# Mutating a minibinder against antibiotic biosynthesis monooxygenase

The target is antibiotic biosynthesis monooxygenase.

Target sequence: MVIVAGHITVNPQQRDSYLAGCVSIVEQARQTDGCLDFAITADLLDSDRVNIFERWESQTAVESFRNSGPSEDQSSAILSASVTEYDIASTRPLTDDGTA

Starting minibinder: SAEEIRRQAEILKRYIERAARKPQGPGGQMYVVYIKFAAKELLERAEDPEVRETLRRVIENSERLMQKYKEANQ

Backbone model:
């Protein structure tokens, strides 16, 4: 299981427009085989910050997403980025739907 | 550590080389930007001249790919 997580910064006056342009990217990701979670969200406190969270079944799944889909350029708005890819060895649920 | 910085620089280099050989969708294009900024951060900490040169080339190649994507979208 692979997690890609962190944040970017954009011009705060352009953040809403940036996020609107990301809708198709989020839709494509969530329709890709092996996508478990995909979110691009505004930070609650910092108006220039956009948070990134992706969770994929495998490295192959995330690479398939990166290599596919129509070309769109959202990258020119990014002023800085701090995003890391994590290879997850094990997981455990924190919540249980009634089996306790 | 200098060993960890060297390993990370090589990972970024290999990624950018692969990205240059294949078309990238929007997700992949965003990831090229992530690689550029990761390389810039490592360059601030790197002391070995060979590692520093590797990181400069990663940044330069990332910026070239970003320009290609921008032109392709126009």
């Amino acid at each position: 299981m692979v997690i890609v997580a962190g944040h970017i910064t954009v011009n705060p006056q352009q953040r809403d427009s940036y996020l609107a342009g990301c809708v198709s990217i989020v839709e494509q990701a969530r329709q890709t085989d092996g996508c478990l979670d995909f979110a691009i969200t505004a930070d609650l406190l910092d108006s220039d910050r956009v948070n990134i969270f992706e969770r994929w079944e495998s490295q192959t799944a995330v690479e398939s997403f990166r290599n596919s889909g129509p070309s769109e350029d959202q990258s020119s708005a990014i002023l800085s980025a701090s995003v890391t890819e994590y290879d997850i060895a094990s997981t455990r649920p924190l919540t249980d739907d009634g089996t306790a | 550590s200098a060993e960890e910085i060297r390993r990370q620089a090589e990972i970024l280099k290999r990624y950018i080389e692969r990205a240059a050989r294949k078309p990238q969708g929007p997700g992949g294009q965003m990831y090229v930007v992530y690689i550029k900024f990761a390389a810039k951060e490592l360059l601030e900490r790197a002391e070995d001249p060979e590692v520093r040169e590797t990181l400069r080339r990663v940044i330069e190649n990332s910026e070239r790919l970003m320009q290609k994507y921008k032109e392709a979208n126009q």

All structures and outcomes here come from computational prediction, and none has been tested by experiment.

## The face of helix 2

Q: What does Y34Q, in the binder's helix 2, do to the starting sequence?

A: It is expected to reduce affinity sharply. Tyr34 rests against the target's Ile8 and Val83, both nonpolar strand residues, whereas the glutamine design cannot be placed reliably on the target. A smaller, polar amide probably covers this patch poorly.

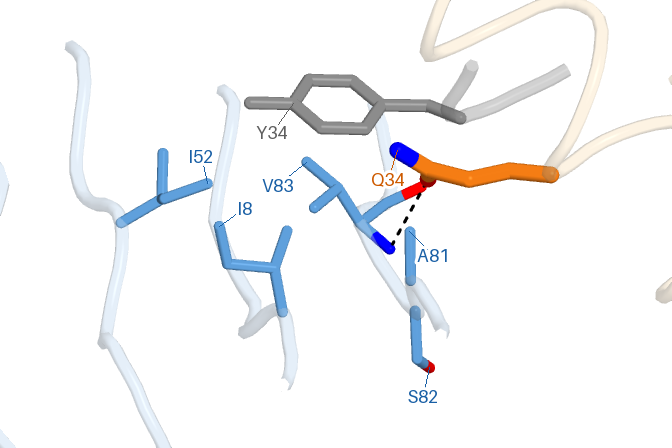
Y34Q beside the target's Ile8, Ile52 and Val83, with the old side chain in gray, the new one in orange and target residues in blue. These views use one predicted model apiece and draw its polar contacts as dashes; the text follows the consensus of the predictions, so the two can differ.

Q: How does V33L, one position earlier, compare with the parent sequence?

A: Predicted binding is weaker. The binder's Val33 sits against the target's helical Ser75 and loop residue Ile78, and with leucine the binding mode becomes uncertain. Both side chains are hydrophobic, so leucine's extra length or different branching may be the difficulty.

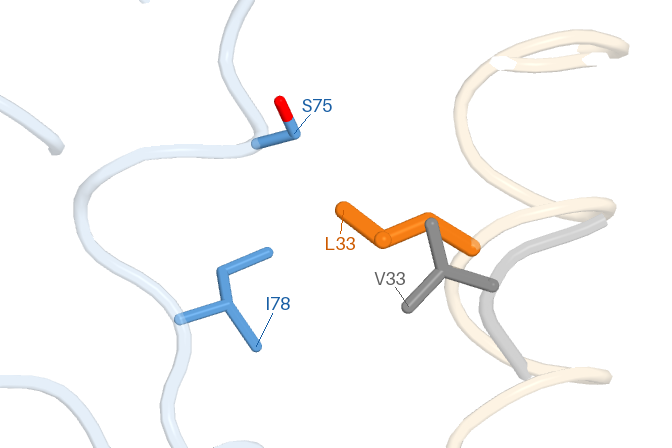
V33L with the target's Ser75 and Ile78.

Q: What happens when binder position 34 takes a different ring, with Y34H?

A: A large drop in affinity is predicted. No dependable complex emerges to replace the one in which tyrosine meets the target's Ile8 and Val83. Histidine is smaller and more polar, which suggests that aromaticity alone is insufficient here.

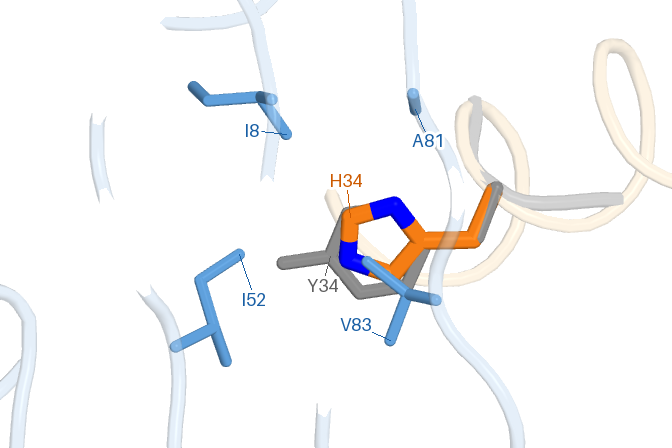
Y34H near the target's Ile8, Ile52, Ala81 and Val83.

Q: What is the effect of F37N, a turn farther along helix 2?

A: This mutation is expected to reduce affinity greatly. The binder's Phe37 lies along the target strand at Leu79, Ser80 and Ala81, while the asparagine design has no well-defined position. A short amide likely cannot replace the ring's broad nonpolar surface.

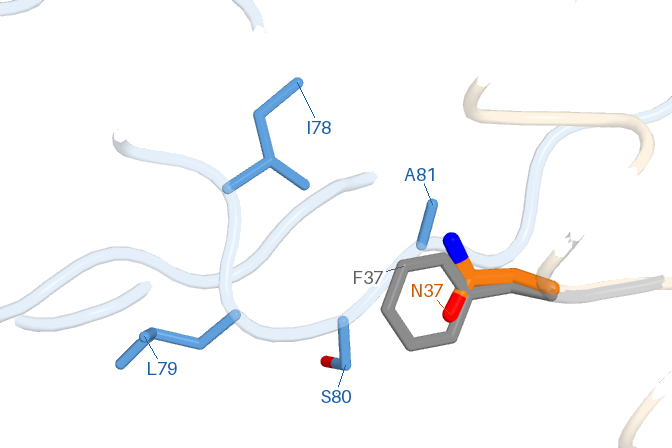
F37N overlaid on the parent's pose, with the target's Leu79, Ser80 and Ala81.

Q: How does the binder fare with Y34K?

A: Predicted binding is much weaker. Tyrosine's packing on the target's Ile8 and Val83 gives way to an unresolved binding mode. Lysine has a hydrocarbon stem, but its flexibility and charged tip probably suit this nonpolar patch badly.

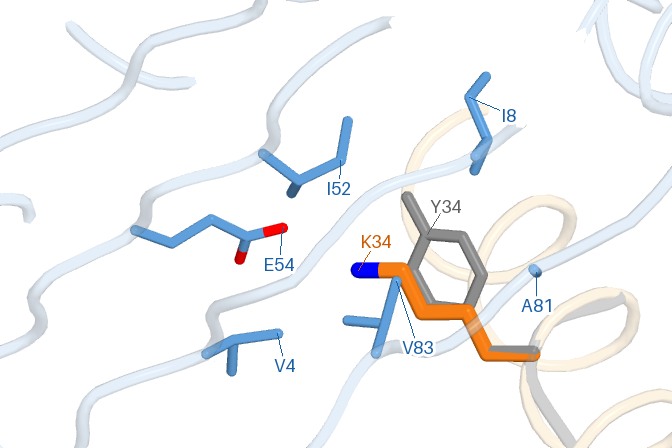
Y34K overlaid on the parent's pose, near the target's Ile8, Ile52 and Val83.

## Helices 2 and 3

Q: What follows from N73R, near the end of the binder's helix 3?

A: The mutation is expected to reduce affinity. The binder's Asn73 touches the target loop at Ser71, Glu72 and Asp73. A positive charge might seem suited to these acidic neighbors, yet the arginine design docks with little certainty. Its bulk may outweigh any attraction.

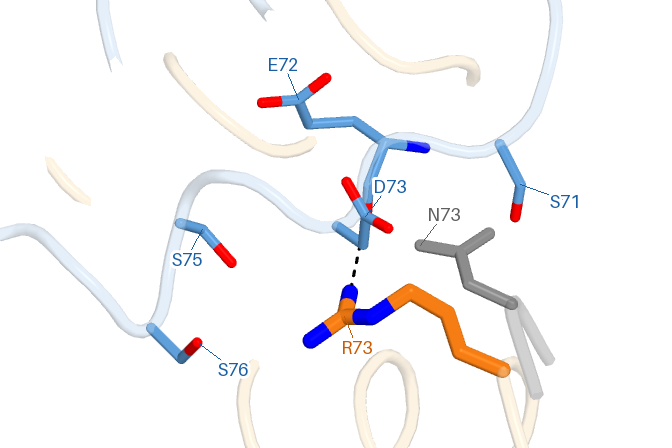
N73R beside the target's Ser71, Glu72 and Asp73.

Q: And F37R, back in helix 2?

A: Binding is predicted to be far weaker. Phenylalanine's contact with the target's Leu79, Ser80 and Ala81 has no trustworthy counterpart in this design. Arginine is large, so taken with asparagine it suggests that the site needs nonpolar character as well as size.

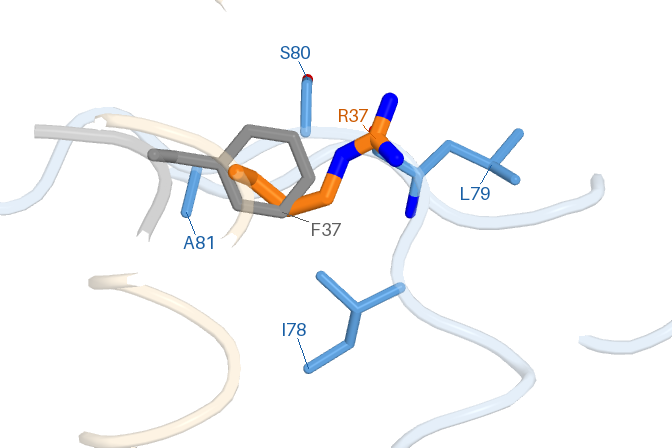
F37R with the target's Ile78, Leu79, Ser80 and Ala81.

Q: What does Y31H, earlier in the same helix, do?

A: It is expected to enhance affinity. The binder's Tyr31 packs against the target's Val4 and Arg66 and hydrogen-bonds to Glu85. His31 keeps the packing but hydrogen-bonds to Glu54 and Arg66 instead. Its compact ring can both donate and accept hydrogen bonds, which plausibly suits these mixed charges. Y31H joins the parent sequence.

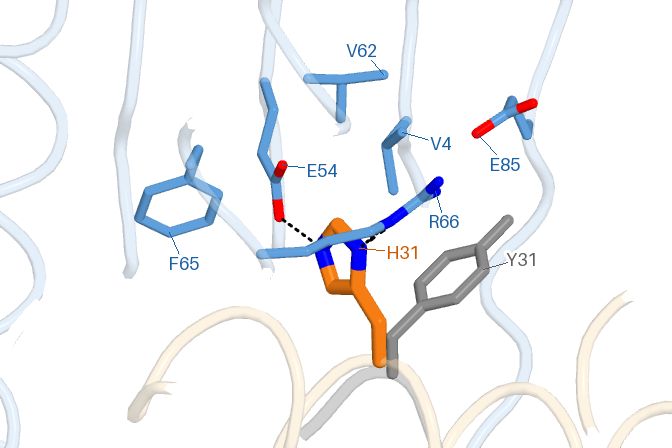
Y31H among the target's Val4, Glu54, Arg66 and Glu85.

## The loop and helix 3

Q: How does Q24E, in the loop before helix 2, affect the new parent sequence?

A: Predicted affinity falls steeply. The binder's Gln24 hydrogen-bonds to the target's helical Asn67, and the glutamate design finds no reliable placement. Glutamate has nearly the same shape but carries a charge and cannot donate a side-chain hydrogen bond, so the amide itself may matter.

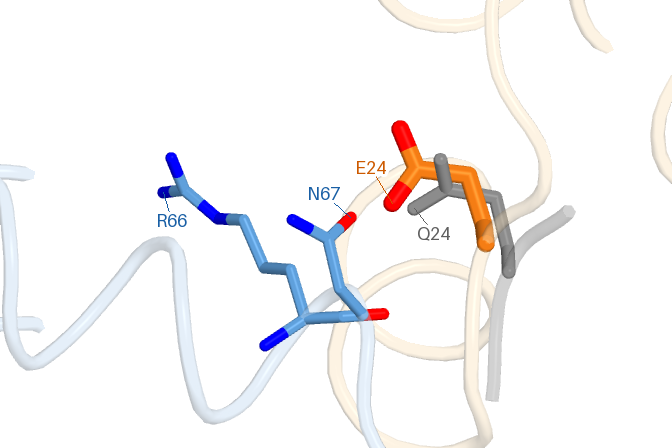
Q24E next to the target's Arg66 and Asn67.

Q: What comes of N73H in helix 3?

A: Much weaker binding is predicted. In this parent, the binder's Asn73 hydrogen-bonds to the target's Ser71 and leans on Glu72 and Asp73. With histidine the arrangement is uncertain. As with arginine, a larger side chain may crowd the target loop.

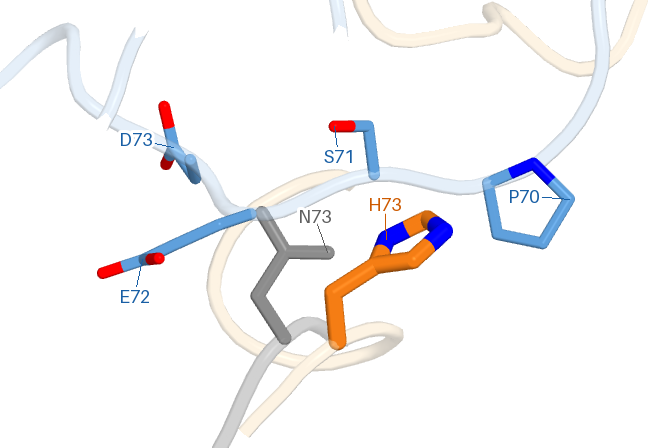
N73H beside the target's Pro70, Ser71, Glu72 and Asp73.

Q: What happens when the loop mutation K22E is combined with N73S?

A: Together they are expected to enhance affinity. The binder's Lys22 only rests against the target's Asn67, whereas Glu22 hydrogen-bonds to it, as a carboxylate can with an amide. The smaller Ser73 gives up asparagine's contacts with the target's Ser71 and Glu72 but still touches Asp73. Elsewhere, the binder's Arg18 gains a salt bridge to the target's Glu63. Neither mutation is tested alone, so the credit cannot be divided, and both enter the parent sequence.

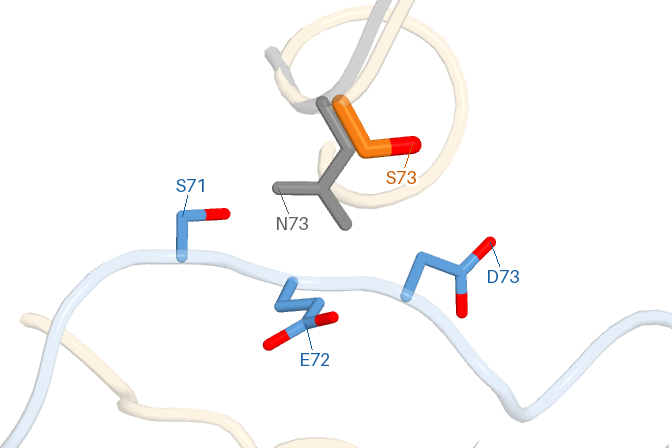
N73S with the target's Ser71, Glu72 and Asp73.

## Helices 1 to 3 and the loop

Q: How does the updated parent respond to Y34I in helix 2?

A: Its predicted binding becomes far weaker. The binder's Tyr34 now spans the target's Ile52 and Val83, but isoleucine reaches only Val83. The binder's Tyr15 also loses its hydrogen bond to Arg66, and His31 loses its contacts with Val4 and Glu54. Hydrophobicity alone seems insufficient, and tyrosine's reach may help seat nearby residues.

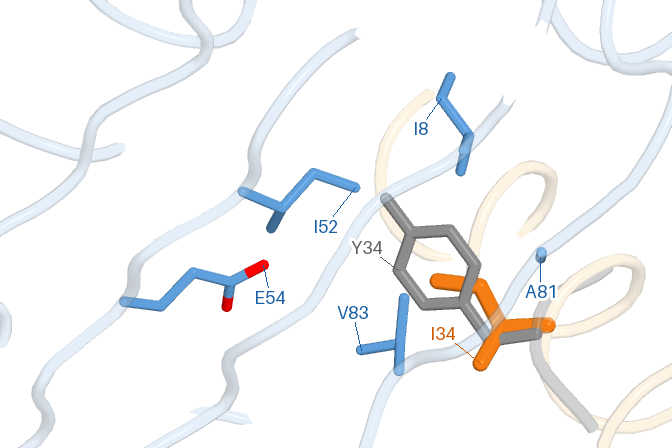
Y34I near the target's Ile8, Ile52, Ala81 and Val83.

Q: What about F37I in helix 2 together with Y69N in helix 3?

A: The pair is expected to reduce affinity severely. In the parent, Phe37 covers the target's Leu79, Ser80 and Ala81, while Tyr69 just grazes its Ser71 and Asp73. The double mutant yields no convincing complex. Losing the Phe37 ring would fit earlier results, but Y69N may also contribute.

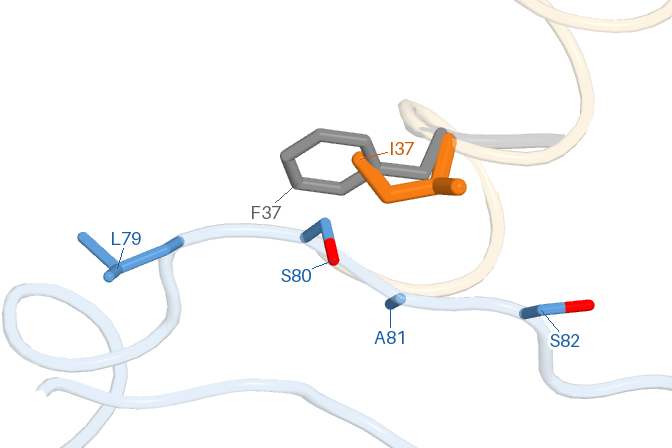
F37I overlaid on the parent's pose, with the target's Leu79, Ser80, Ala81 and Ser82.

Q: What does Y15R do in the binder's helix 1?

A: Predicted binding is stronger. Tyr15 packs on the target's Arg66 and hydrogen-bonds to it, whereas Arg15 forms a salt bridge with the strand residue Glu85. There are apparent costs: Arg15 lies near the like-charged Arg66, the binder's His31 loses the target's Val4 and Glu54, and Tyr34 loses Ile52. The salt bridge may outweigh these, though the contacts alone do not settle it. Y15R is carried into the parent sequence.

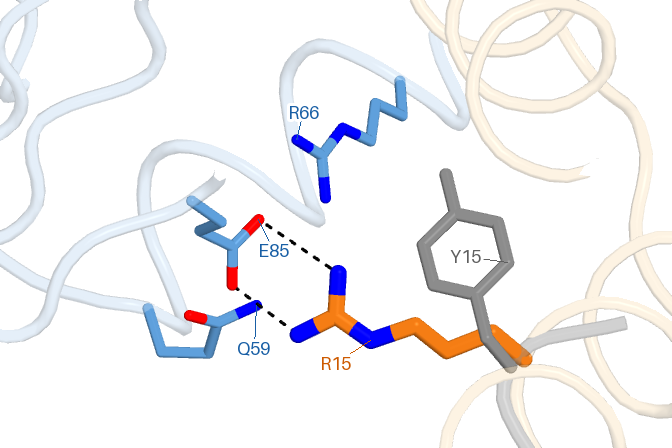
Y15R with the target's Gln59, Arg66 and Glu85.

Q: How does G25I in the loop, paired with Y34R in helix 2, compare?

A: A large loss of affinity is expected. The binder's Gly25 makes a backbone hydrogen bond with the target's Arg66, and Tyr34 now lies against Ala81 and Val83. With both replaced, the pose is unreliable. Isoleucine may restrict the loop, and arginine brings charge to a nonpolar patch, so either could be responsible.

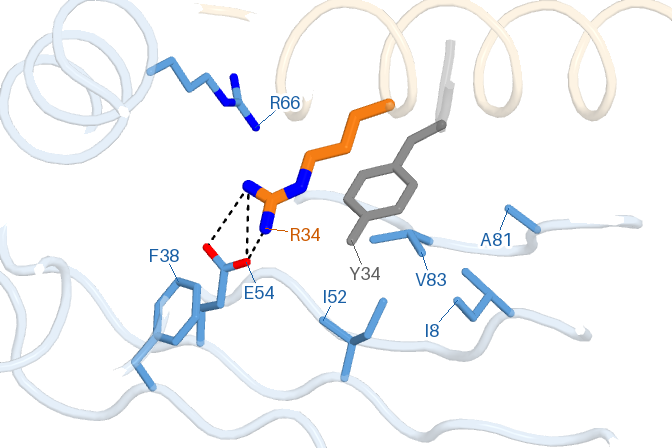
Y34R with target residues including Ile8, Ile52, Ala81 and Val83.

Q: What is the result of Q24M in the binder's loop?

A: Predicted binding is much weaker. Gln24's hydrogen bond to the target's Asn67 disappears, and methionine merely brushes Arg66, Gly69 and Ser71. Like glutamate, methionine has a similar length to glutamine but no amide, which supports a specific hydrogen-bonding role here.

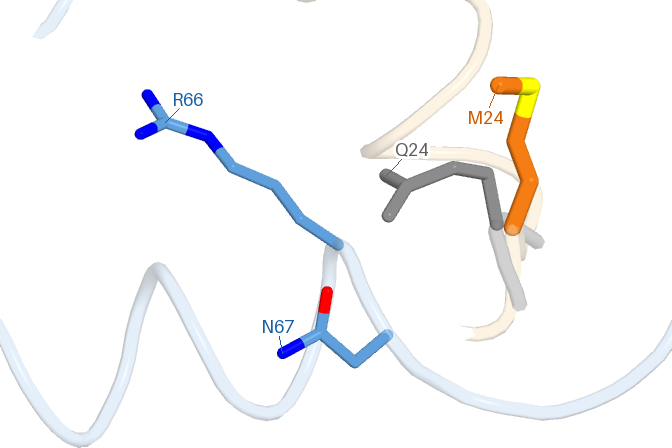
Q24M next to the target's Arg66 and Asn67.

## What the target wants from a binder

The best design carries Y15R, K22E, Y31H and N73S. Its interface is modelled with confidence, and its predicted binding is far stronger than that of the starting design.

Final sequence: SAEEIRRQAEILKRRIERAAREPQGPGGQMHVVYIKFAAKELLERAEDPEVRETLRRVIENSERLMQKYKEASQ

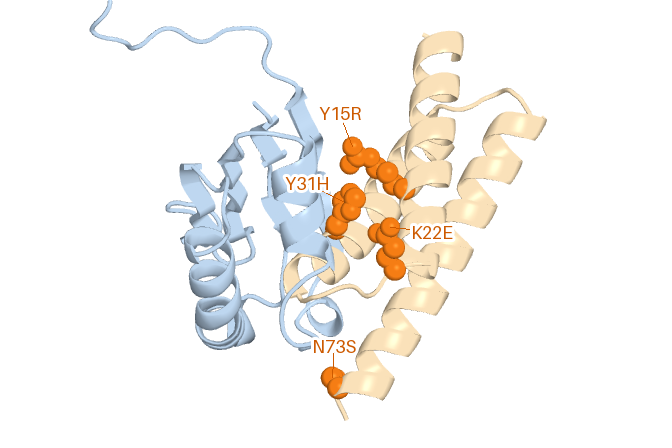
The final complex, with the target in pale blue, the binder in pale orange and side chains that differ from the start as orange spheres.

The predictions favor a largely nonpolar face on the binder's helix 2: compact Val33 against the target's Ser75 and Ile78, and large aromatic rings at Tyr34 and Phe37 against the strand from Leu79 to Val83. The binder's Pro26 and Met30 add packing but are not varied here.

Around the target's Arg66 and Asn67, the predictions favor polar partners. The binder's Gln24 amide and Glu22 carboxylate hydrogen-bond to Asn67, His31 rests on Arg66, and Gly25 and Gly28 bond to the Arg66 backbone. The binder's Arg15 and Arg18 pair with the target's Glu85 and Glu63. A small residue appears to suit binder position 73, although Ser73 and Glu22 are supported only as a pair.

The predictions argue against smaller or charged replacements for the rings at binder positions 34 and 37, leucine at 33, loss of the amide at 24, and bulky side chains at 73.